# Designing a nanobody against an MSCRAMM family protein

Target, an MSCRAMM family protein from Latilactobacillus curvatus (possibly a single domain): MNIDEDIHFNYQQQAGNIEVNVMDSDTQAKLAGVKMAIASVKTPSQKRTTTTDADGVAHWSDLAVGQYKLTVEEMLPNYVVNGLSEQLMNVNNGETAQLMLTARRQTGAFQIHSTSESGRMIPNVSYQVDALDGSPQRTVQTNEAGVAALTGLNEAVYG

Starting nanobody: QVQLVETGGGLVQAGGSLRLSCAASGRTFSIFAMAWFRQAPGTEREFVALINWKGNTNYADSVKGRFVISRDNDKNMAYLQMNSLKSEDTAIYYCGASLNYAFNYNRSDYEIDYWGQGTQVTVSS

Folding the sequences together gives this model.
């Protein structure tokens, strides 16, 4: 074997990649449009941001080997991350670290605040609320304080 | 809410084989990492094997080449095929499932979100 042939061998693999998959934990739907960032724990102010594609996947390439902090910068409307919204990940040389991140649709009550352009509360205004899954519309009316509450969403099919 | 139930434990002679099964409840099985851990009396629970959602696997050094983890997403099952069993493999084996997990090859320090109740494996000389 000729030793002199491999002069550049050691410069090729001092980096790795991160791949994050984001899915709805109830439906297994792939969640596109989720904004995420990574930063090396050694340089936390140097964020690298990307958004999940149509397959629910975010990629970062050519990352220096080391430990990284992943954060969810902006989740889809009406979704919450299951568990921690921050994750520590190791990037090893020549490897793609693979993260599965899951989220679920928010369950519970929402409040609707009806205010004028001047910020005054507007009581007794009716709103129609459409379910994202095609469930029947619900109508709510603001009270004397301009607040309407909506409860029981997402417990059944219509959400 | 995921429930995990292990089966397939028992008494087996050294050099023999045993297959553990883990049945998972719920529609979201395919997104979990599935893992096996074991615990012998007087010891800490130790990592045995993990399989991620893509089918990539990690093994503890003590079982590499002898144990094979696998999964069947259609049946919501994870399996541990244990071959060439040794007396030091005697333990309670636990199935585990993890959401929001980071996978690296040769990693063994995974956080597990859901545990089964365990199944006893006893390897006799």
């Amino acid at each position: 074997m000729n030793i002199d042939e491999d002069i550049h061998f050691n410069y090729q693999q001092q980096a790795g990649n991160i791949e994050v998959n984001v899915m709805d934990s109830d439906t297994q739907a792939k969640l596109a449009g989720v904004k995420m960032a990574i930063a090396s724990v050694k340089t936390p102010s140097q964020k690298r941001t990307t958004t999940t594609d149509a397959d629910g996947v975010a990629h970062w390439s050519d990352l220096a080997v080391g430990q990284y902090k992943l954060t969810v910068e902006e989740m889809l409307p009406n979704y919450v991350v299951n568990g921690l919204s921050e994750q520590l990940m190791n990037v090893n040389n020549g490897e793609t670290a693979q993260l599965m991140l899951t989220a679920r649709r928010q369950t519970g009550a929402f409040q609707i605040h009806s205010t004028s352009e001047s910020g005054r509360m507007i009581p007794n205004v009716s709103y129609q609320v459409d379910a994202l899954d095609g469930s029947p519309q619900r109508t709510v009316q603001t009270n004397e304080a301009g607040v309407a509450a909506l409860t029981g969403l997402n417990e059944a099919v219509y959400g | 809410q995921v429930q995990l139930v292990e089966t397939g434990g028992g008494l087996v002679q050294a050099g023999g084989s045993l297959r553990l099964s883990c049945a998972a409840s719920g529609r979201t099985f395919s997104i979990f990492a599935m893992a096996w851990f074991r615990q012998a009396p007087g010891t800490e629970r130790e990592f045995v094997a993990l399989i991620n959602w893509k089918g990539n696997t990690n093994y503890a050094d003590s079982v590499k080449g002898r144990f094979v983890i696998s999964r069947d997403n259609d049946k919501n099952m994870a399996y541990l095929q244990m071959n060439s069993l040794k007396s030091e493999d005697t333990a309670i084996y636990y199935c585990g499932a993890s959401l929001n997990y980071a996978f690296n090859y040769n990693r063994s320090d995974y956080e597990i979100d859901y545990w089964g109740q365990g199944t006893q494996v006893t390897v006799s000389s």

The site spans target strands carrying Glu19, Asn21, Met23, Gln87 to Asn90 and Ala97 to Thr102, with loop residues Ser25, Asp26, Gln28, Asn82, Asn92 and Glu95. The nanobody meets it with its three binding loops, CDR1 to CDR3.

All structures and effects on binding here are computed, not measured. Each step starts from the best design so far and is compared with it. Numbering is sequential along each chain, and residues are the nanobody's unless marked as the target's.

## Step 1: aspartate in place of Ser30

Does a negative charge suit this CDR1 position?

Prediction: The modelled interaction gets weaker. Ser30 hydrogen-bonds to target Gln28. Aspartate could accept such a bond, but the variant cannot be placed reliably, leaving the cause unknown. Serine stays.

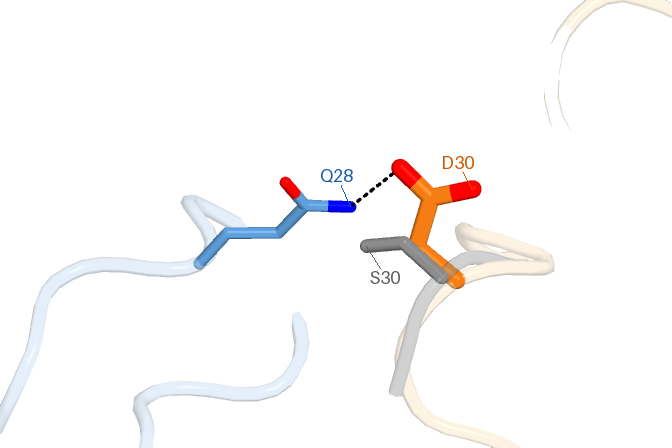
Aspartate in place of Ser30 near target Gln28, with the old side chain gray, the new one orange and target residues blue. Here and below, any dashes link polar atoms that lie close in one sampled model; only those that persist from model to model count as bonds in the text.

## Step 2: histidine in place of Ser30, arginine in place of Ile31, serine in place of Leu99, tryptophan in place of Tyr105

What follows from changing CDR1 and CDR3 together?

Prediction: Predicted affinity is much lower. Ile31 rests against target Met23, Ser25 and Gln28, where a charged arginine may fit poorly. With four substitutions and no dependable pose, none can be singled out. All are dropped.

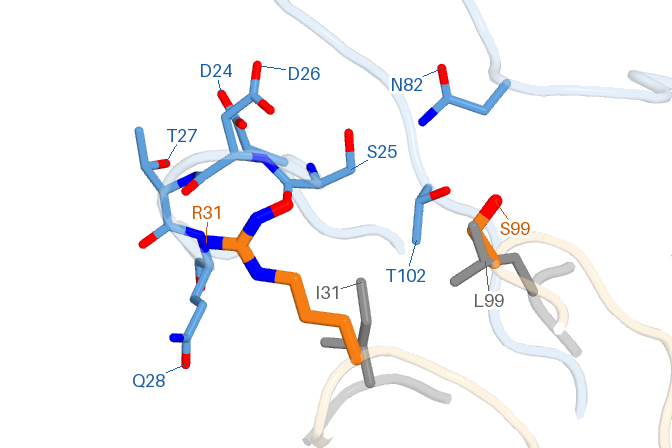
Arginine in place of Ile31 and serine in place of Leu99, with target Ser25, Gln28 and Thr102.

## Step 3: tyrosine in place of Ser30, asparagine in place of Tyr101

Can CDR1 gain a ring while CDR3 loses one?

Prediction: The pair is predicted to be harmful. Tyr101 packs against target Met100 and pairs with its backbone. Small, polar asparagine would probably cover that methionine less well, though the variant's placement is uncertain. Neither substitution is kept.

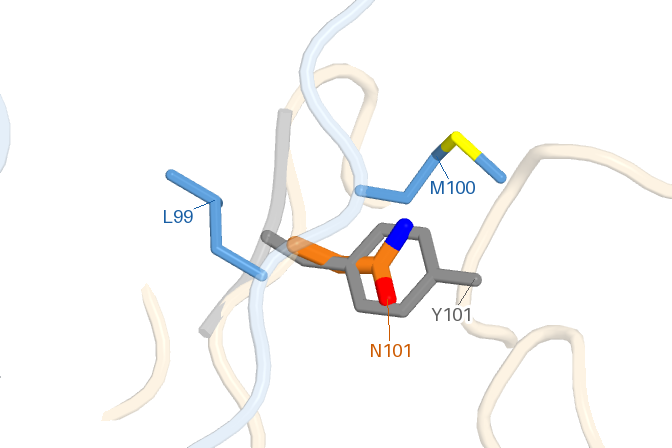
Asparagine in place of Tyr101, with target Leu99 and Met100.

## Step 4: tyrosine in place of Lys54, leucine in place of Phe103

How does the design fare with one charge fewer in CDR2 and one ring fewer in CDR3?

Prediction: The modelled interaction gets far weaker. Tyrosine cannot reproduce the salt bridge from Lys54 to target Glu19, a plausible cost. Phe103 bonds to target Gln98 through its backbone, which leucine could also do. No trustworthy pose emerges, and both are discarded.

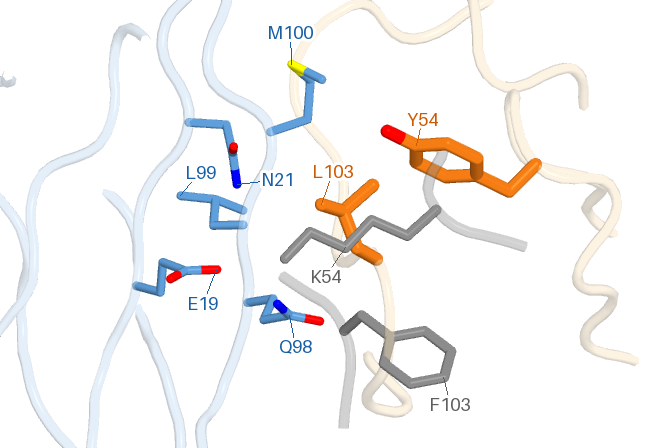
Leucine in place of Phe103 and tyrosine in place of Lys54, with target Glu19 and Gln98.

## Step 5: asparagine in place of Arg27, glycine in place of Thr28, methionine in place of Leu99, isoleucine in place of Ala102

What do smaller CDR1 residues and larger CDR3 residues bring?

Prediction: Predicted affinity is higher. Ile102 keeps alanine's contact with target Met89 and adds target Leu99. Met99 settles against target Thr102, which leucine only grazes. Asn27 bonds to the backbone of target Asp26, while the bonds from positions 27 and 30 to target Gln28 and the packing of Thr28 disappear. Fuller nonpolar packing may explain the gain, but the credit is shared. All four carry forward.

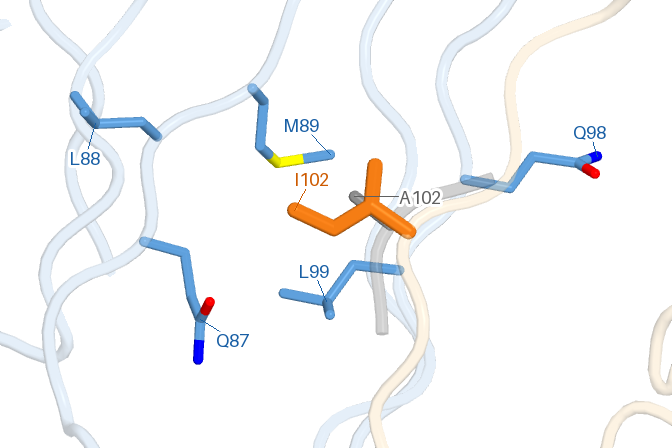
Isoleucine in place of Ala102, with target Met89 and Leu99.

## Step 6: isoleucine in place of Asn52

Can this CDR2 position take a nonpolar side chain?

Prediction: The substitution is predicted to be advantageous. A hydrogen bond to target Gln98 gives way to packing against it, although Trp53 loses contact with target Gln98 and Leu99, and Ile31 with target Met100. Exposed hydrogen bonds compete with water, so the old one may have contributed little. Ile52 is kept.

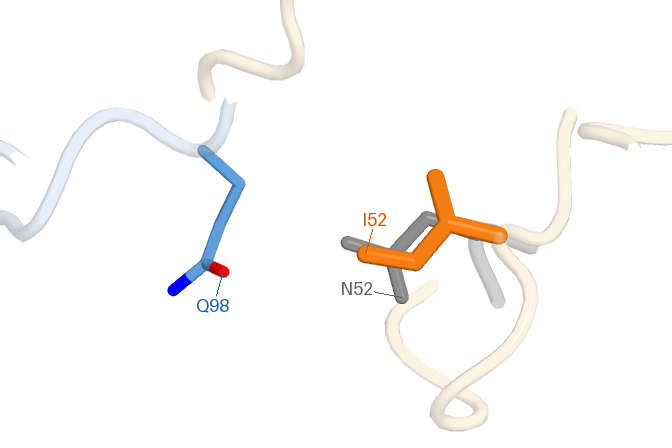
Isoleucine in place of Asn52, beside target Gln98.

## Step 7: threonine in place of Ser30

What does one extra methyl group do in CDR1?

Prediction: It is predicted to be very damaging. Thr30 hydrogen-bonds to target Gln28, which serine by now only brushes, and Ile31 gains contact with target Ser25. These contacts do not explain the loss. Serine stays.

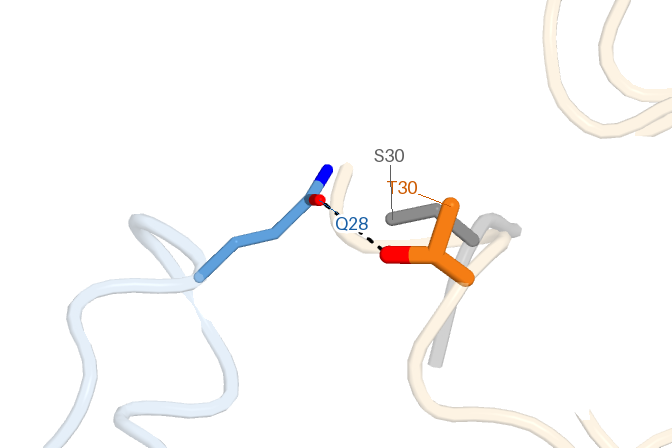
Threonine in place of Ser30, beside target Gln28.

## Step 8: valine in place of Ile31, aspartate in place of Tyr101, glutamate in place of Ile102, leucine in place of Phe103

How does the site respond to an acidic CDR3 and two smaller nonpolar residues?

Prediction: Predicted affinity is far lower. Tyr101 and Ile102 lie against target Met100 and Met89, and burying charges against methionines is usually costly. That remains an inference, since the pose is unreliable. All four are dropped.

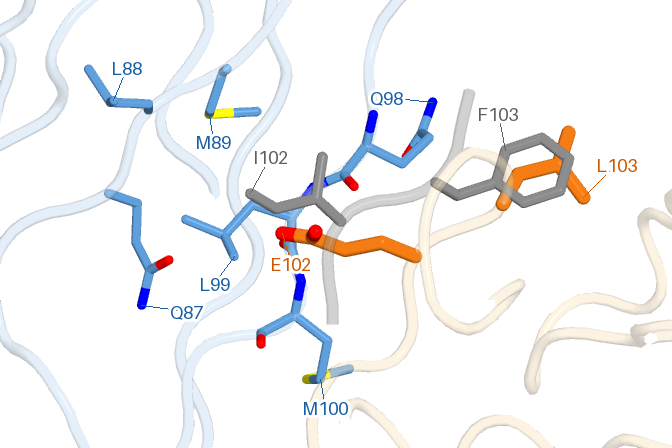
Glutamate in place of Ile102 and leucine in place of Phe103, laid onto the earlier pose, with target Met89 and Gln98.

## Step 9: phenylalanine in place of Asn100

Does an aromatic ring suit this part of CDR3?

Prediction: The modelled interaction gets much weaker. Asn100 hydrogen-bonds to the side chain and backbone of target Thr102, whereas phenylalanine leans on target Asn82. Met99 also leaves target Thr102, and Tyr101 loses its backbone bond to target Met100. Asparagine appears to hold this stretch in register, and it stays.

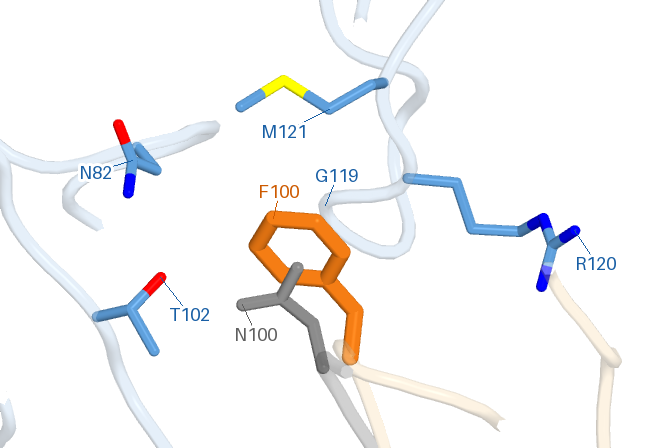
Phenylalanine in place of Asn100, the old binder laid onto the new pose, with target Asn82 and Thr102.

## Step 10: arginine in place of Asn27, leucine in place of Met99, alanine in place of Ile102, phenylalanine in place of Ile112

What happens when three starting residues return alongside a new ring?

Prediction: The set is predicted to be very harmful. Ala102 only skims target Met89, and Tyr101 stops packing against target Met100, although Leu99 reaches target Asn82 and Thr102. Arg27 and Phe112 make no lasting target contact. Thinner cover over the methionines may be responsible. Nothing carries forward.

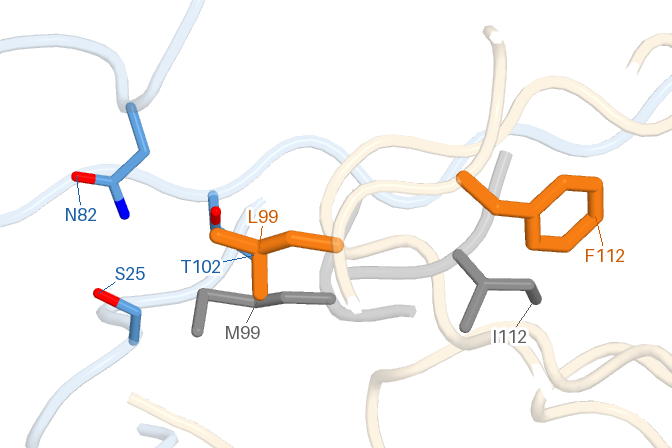
Leucine in place of Met99 and phenylalanine in place of Ile112, with target Ser25, Asn82 and Thr102.

## Step 11: glutamine in place of Ser30, aspartate in place of Asn104

How do a longer CDR1 side chain and a CDR3 charge fare together?

Prediction: The modelled interaction gets stronger. Gln30 has no persistent target contact, and Asp104 gives up asparagine's bond to the backbone of target Asn90. However, Asn106 now bonds to target Asn92 and Ile102 reaches target Gln87, while Phe103 stops packing against target Gln98. The benefit may come indirectly, from CDR3 resettling. Both are kept.

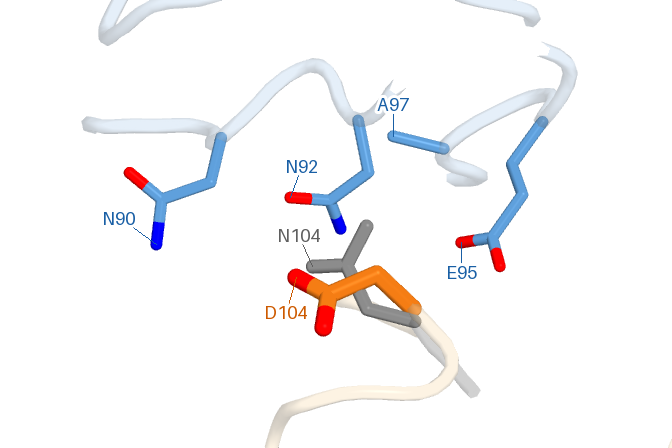
Aspartate in place of Asn104, with target Asn90, Asn92 and Ala97.

## Step 12: arginine in place of Asn27, threonine in place of Gly28, asparagine in place of Ile52, asparagine in place of Asp104

What does restoring these four starting residues do?

Prediction: Predicted affinity drops sharply. Hydrogen bonds to target Gln28, Gln98 and Asn90 return, but Trp53 leaves target Met23, Ile102 leaves target Gln87, and the bonds to target Asp26 and Asn92 vanish. The restored bonds seem not to cover those losses. None is kept.

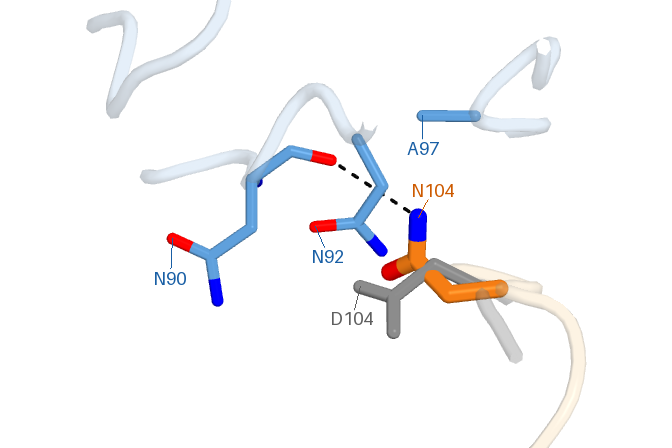
Asparagine in place of Asp104, with target Asn90, Asn92 and Ala97.

## Step 13: methionine in place of Ile31, valine in place of Met99

Can CDR1 lengthen one nonpolar side chain while CDR3 shortens another?

Prediction: The pair is predicted to be damaging. Met31 keeps target Met23 and Gln28 and adds target Ser25, but Val99 loses methionine's packing against target Ser25 and Thr102. Asn27 also loses its bond to target Asp26. Valine may simply be too short. Both are discarded.

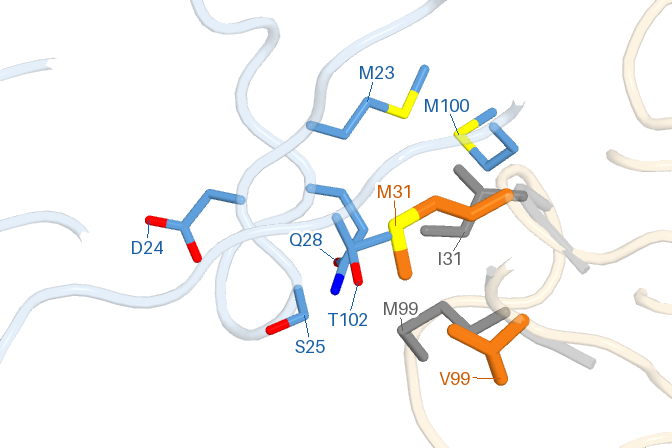
Methionine in place of Ile31 and valine in place of Met99, with target Met23, Ser25 and Thr102.

## Step 14: valine in place of Ile102

Does one carbon matter at this CDR3 position?

Prediction: The substitution is predicted to be tolerated, with essentially no change. Valine packs against target Gln87 and Met89 as isoleucine does, suggesting that either branched side chain suffices. Ile102 stays.

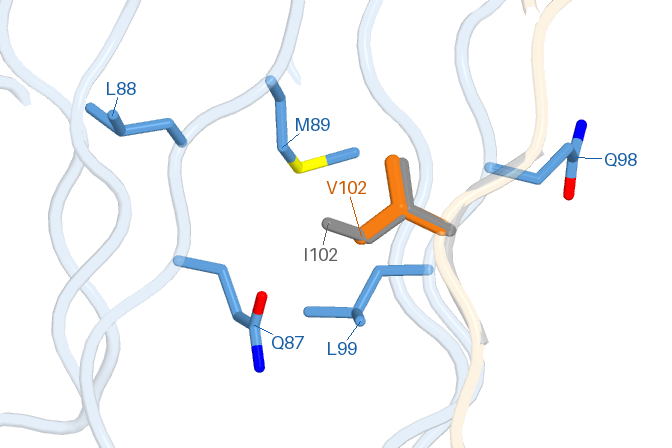
Valine in place of Ile102, with target Gln87 and Met89.

## Step 15: tyrosine in place of Met99, valine in place of Tyr101

What if the tyrosine moves two places along CDR3?

Prediction: Predicted affinity is much lower. Tyr99 hardly reaches target Thr102, and Val101 loses both the packing and the backbone bond with target Met100. Trp53 also leaves target Asn21 and Met23, so the disturbance seems to spread. Neither is kept.

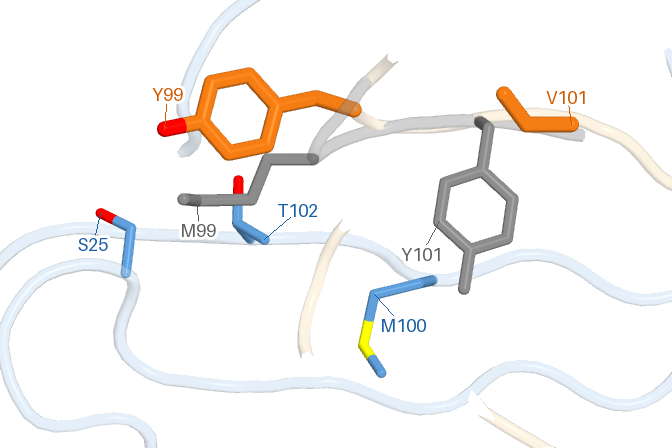
Valine in place of Tyr101 and tyrosine in place of Met99, with target Ser25, Met100 and Thr102.

## Step 16: lysine in place of Gly28, alanine in place of Ile52, lysine in place of Asn100, glycine in place of Asn106

How does the design take substitutions in all three loops?

Prediction: The modelled interaction gets far weaker. The amides that bond to target Thr102 and Asn92 are both removed. Step 9 makes position 100 a suspect, but there is no credible pose to check. All are dropped.

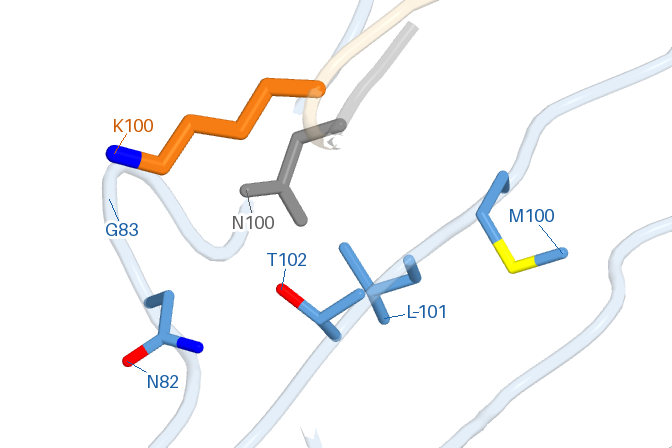
Lysine in place of Asn100, with target Asn82 and Thr102.

## Step 17: aspartate in place of Gly28, glycine in place of Tyr101

What follows when CDR1 gains a side chain and CDR3 loses one?

Prediction: The pair is predicted to be very harmful. Asp28 bonds to target Gln28, while Asn27 lets go of target Asp26 and Trp53 of target Met23. Gly101 keeps the backbone bond to target Met100 but loses the packing, hinting that the ring itself matters. Both are discarded.

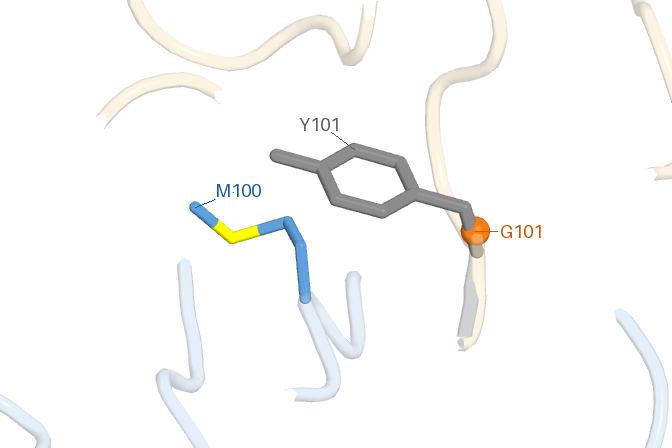
Glycine in place of Tyr101, beside target Met100.

## The best design overall

The design from step 11 is the best, with much higher predicted affinity than the start and a confidently modelled interface. It carries Asn27, Gly28, Gln30, Ile52, Met99, Ile102 and Asp104.

Final nanobody: QVQLVETGGGLVQAGGSLRLSCAASGNGFQIFAMAWFRQAPGTEREFVALIIWKGNTNYADSVKGRFVISRDNDKNMAYLQMNSLKSEDTAIYYCGASMNYIFDYNRSDYEIDYWGQGTQVTVSS

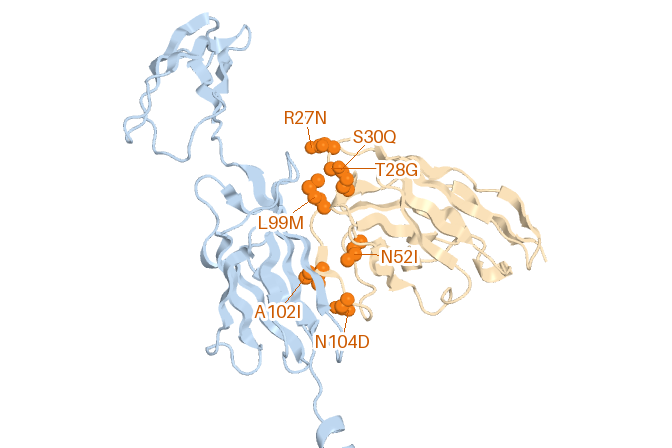
The final complex, with the target pale blue, the nanobody pale orange and side chains that differ from the start as orange spheres.

## What this target wants

The predictions favor a CDR3 that pairs with the target's strand, through backbone bonds from Tyr101 to target Met100 and from Phe103 to target Gln98. Beside them they favor a small amide, Asn100, bonding to target Thr102.

Nonpolar packing surrounds this core: long, flexible Met99 against target Ser25 and Thr102, the Tyr101 ring over target Met100, isoleucine or valine at 102 against target Gln87 and Met89, and Ile31 and Trp53 on target Met23. Isoleucine is favored over asparagine at 52. Polar links complete the interface, from Lys54 to target Glu19, Asn27 to target Asp26 and Asn106 to target Asn92.

The predictions argue against phenylalanine at 100 and aspartate or threonine at 30. Less firmly, since other substitutions came with them, they disfavor replacing Tyr101 or Lys54, shortening Met99 and placing charges against the target's methionines. An added hydrogen bond to target Gln28 is no guarantee of higher predicted affinity.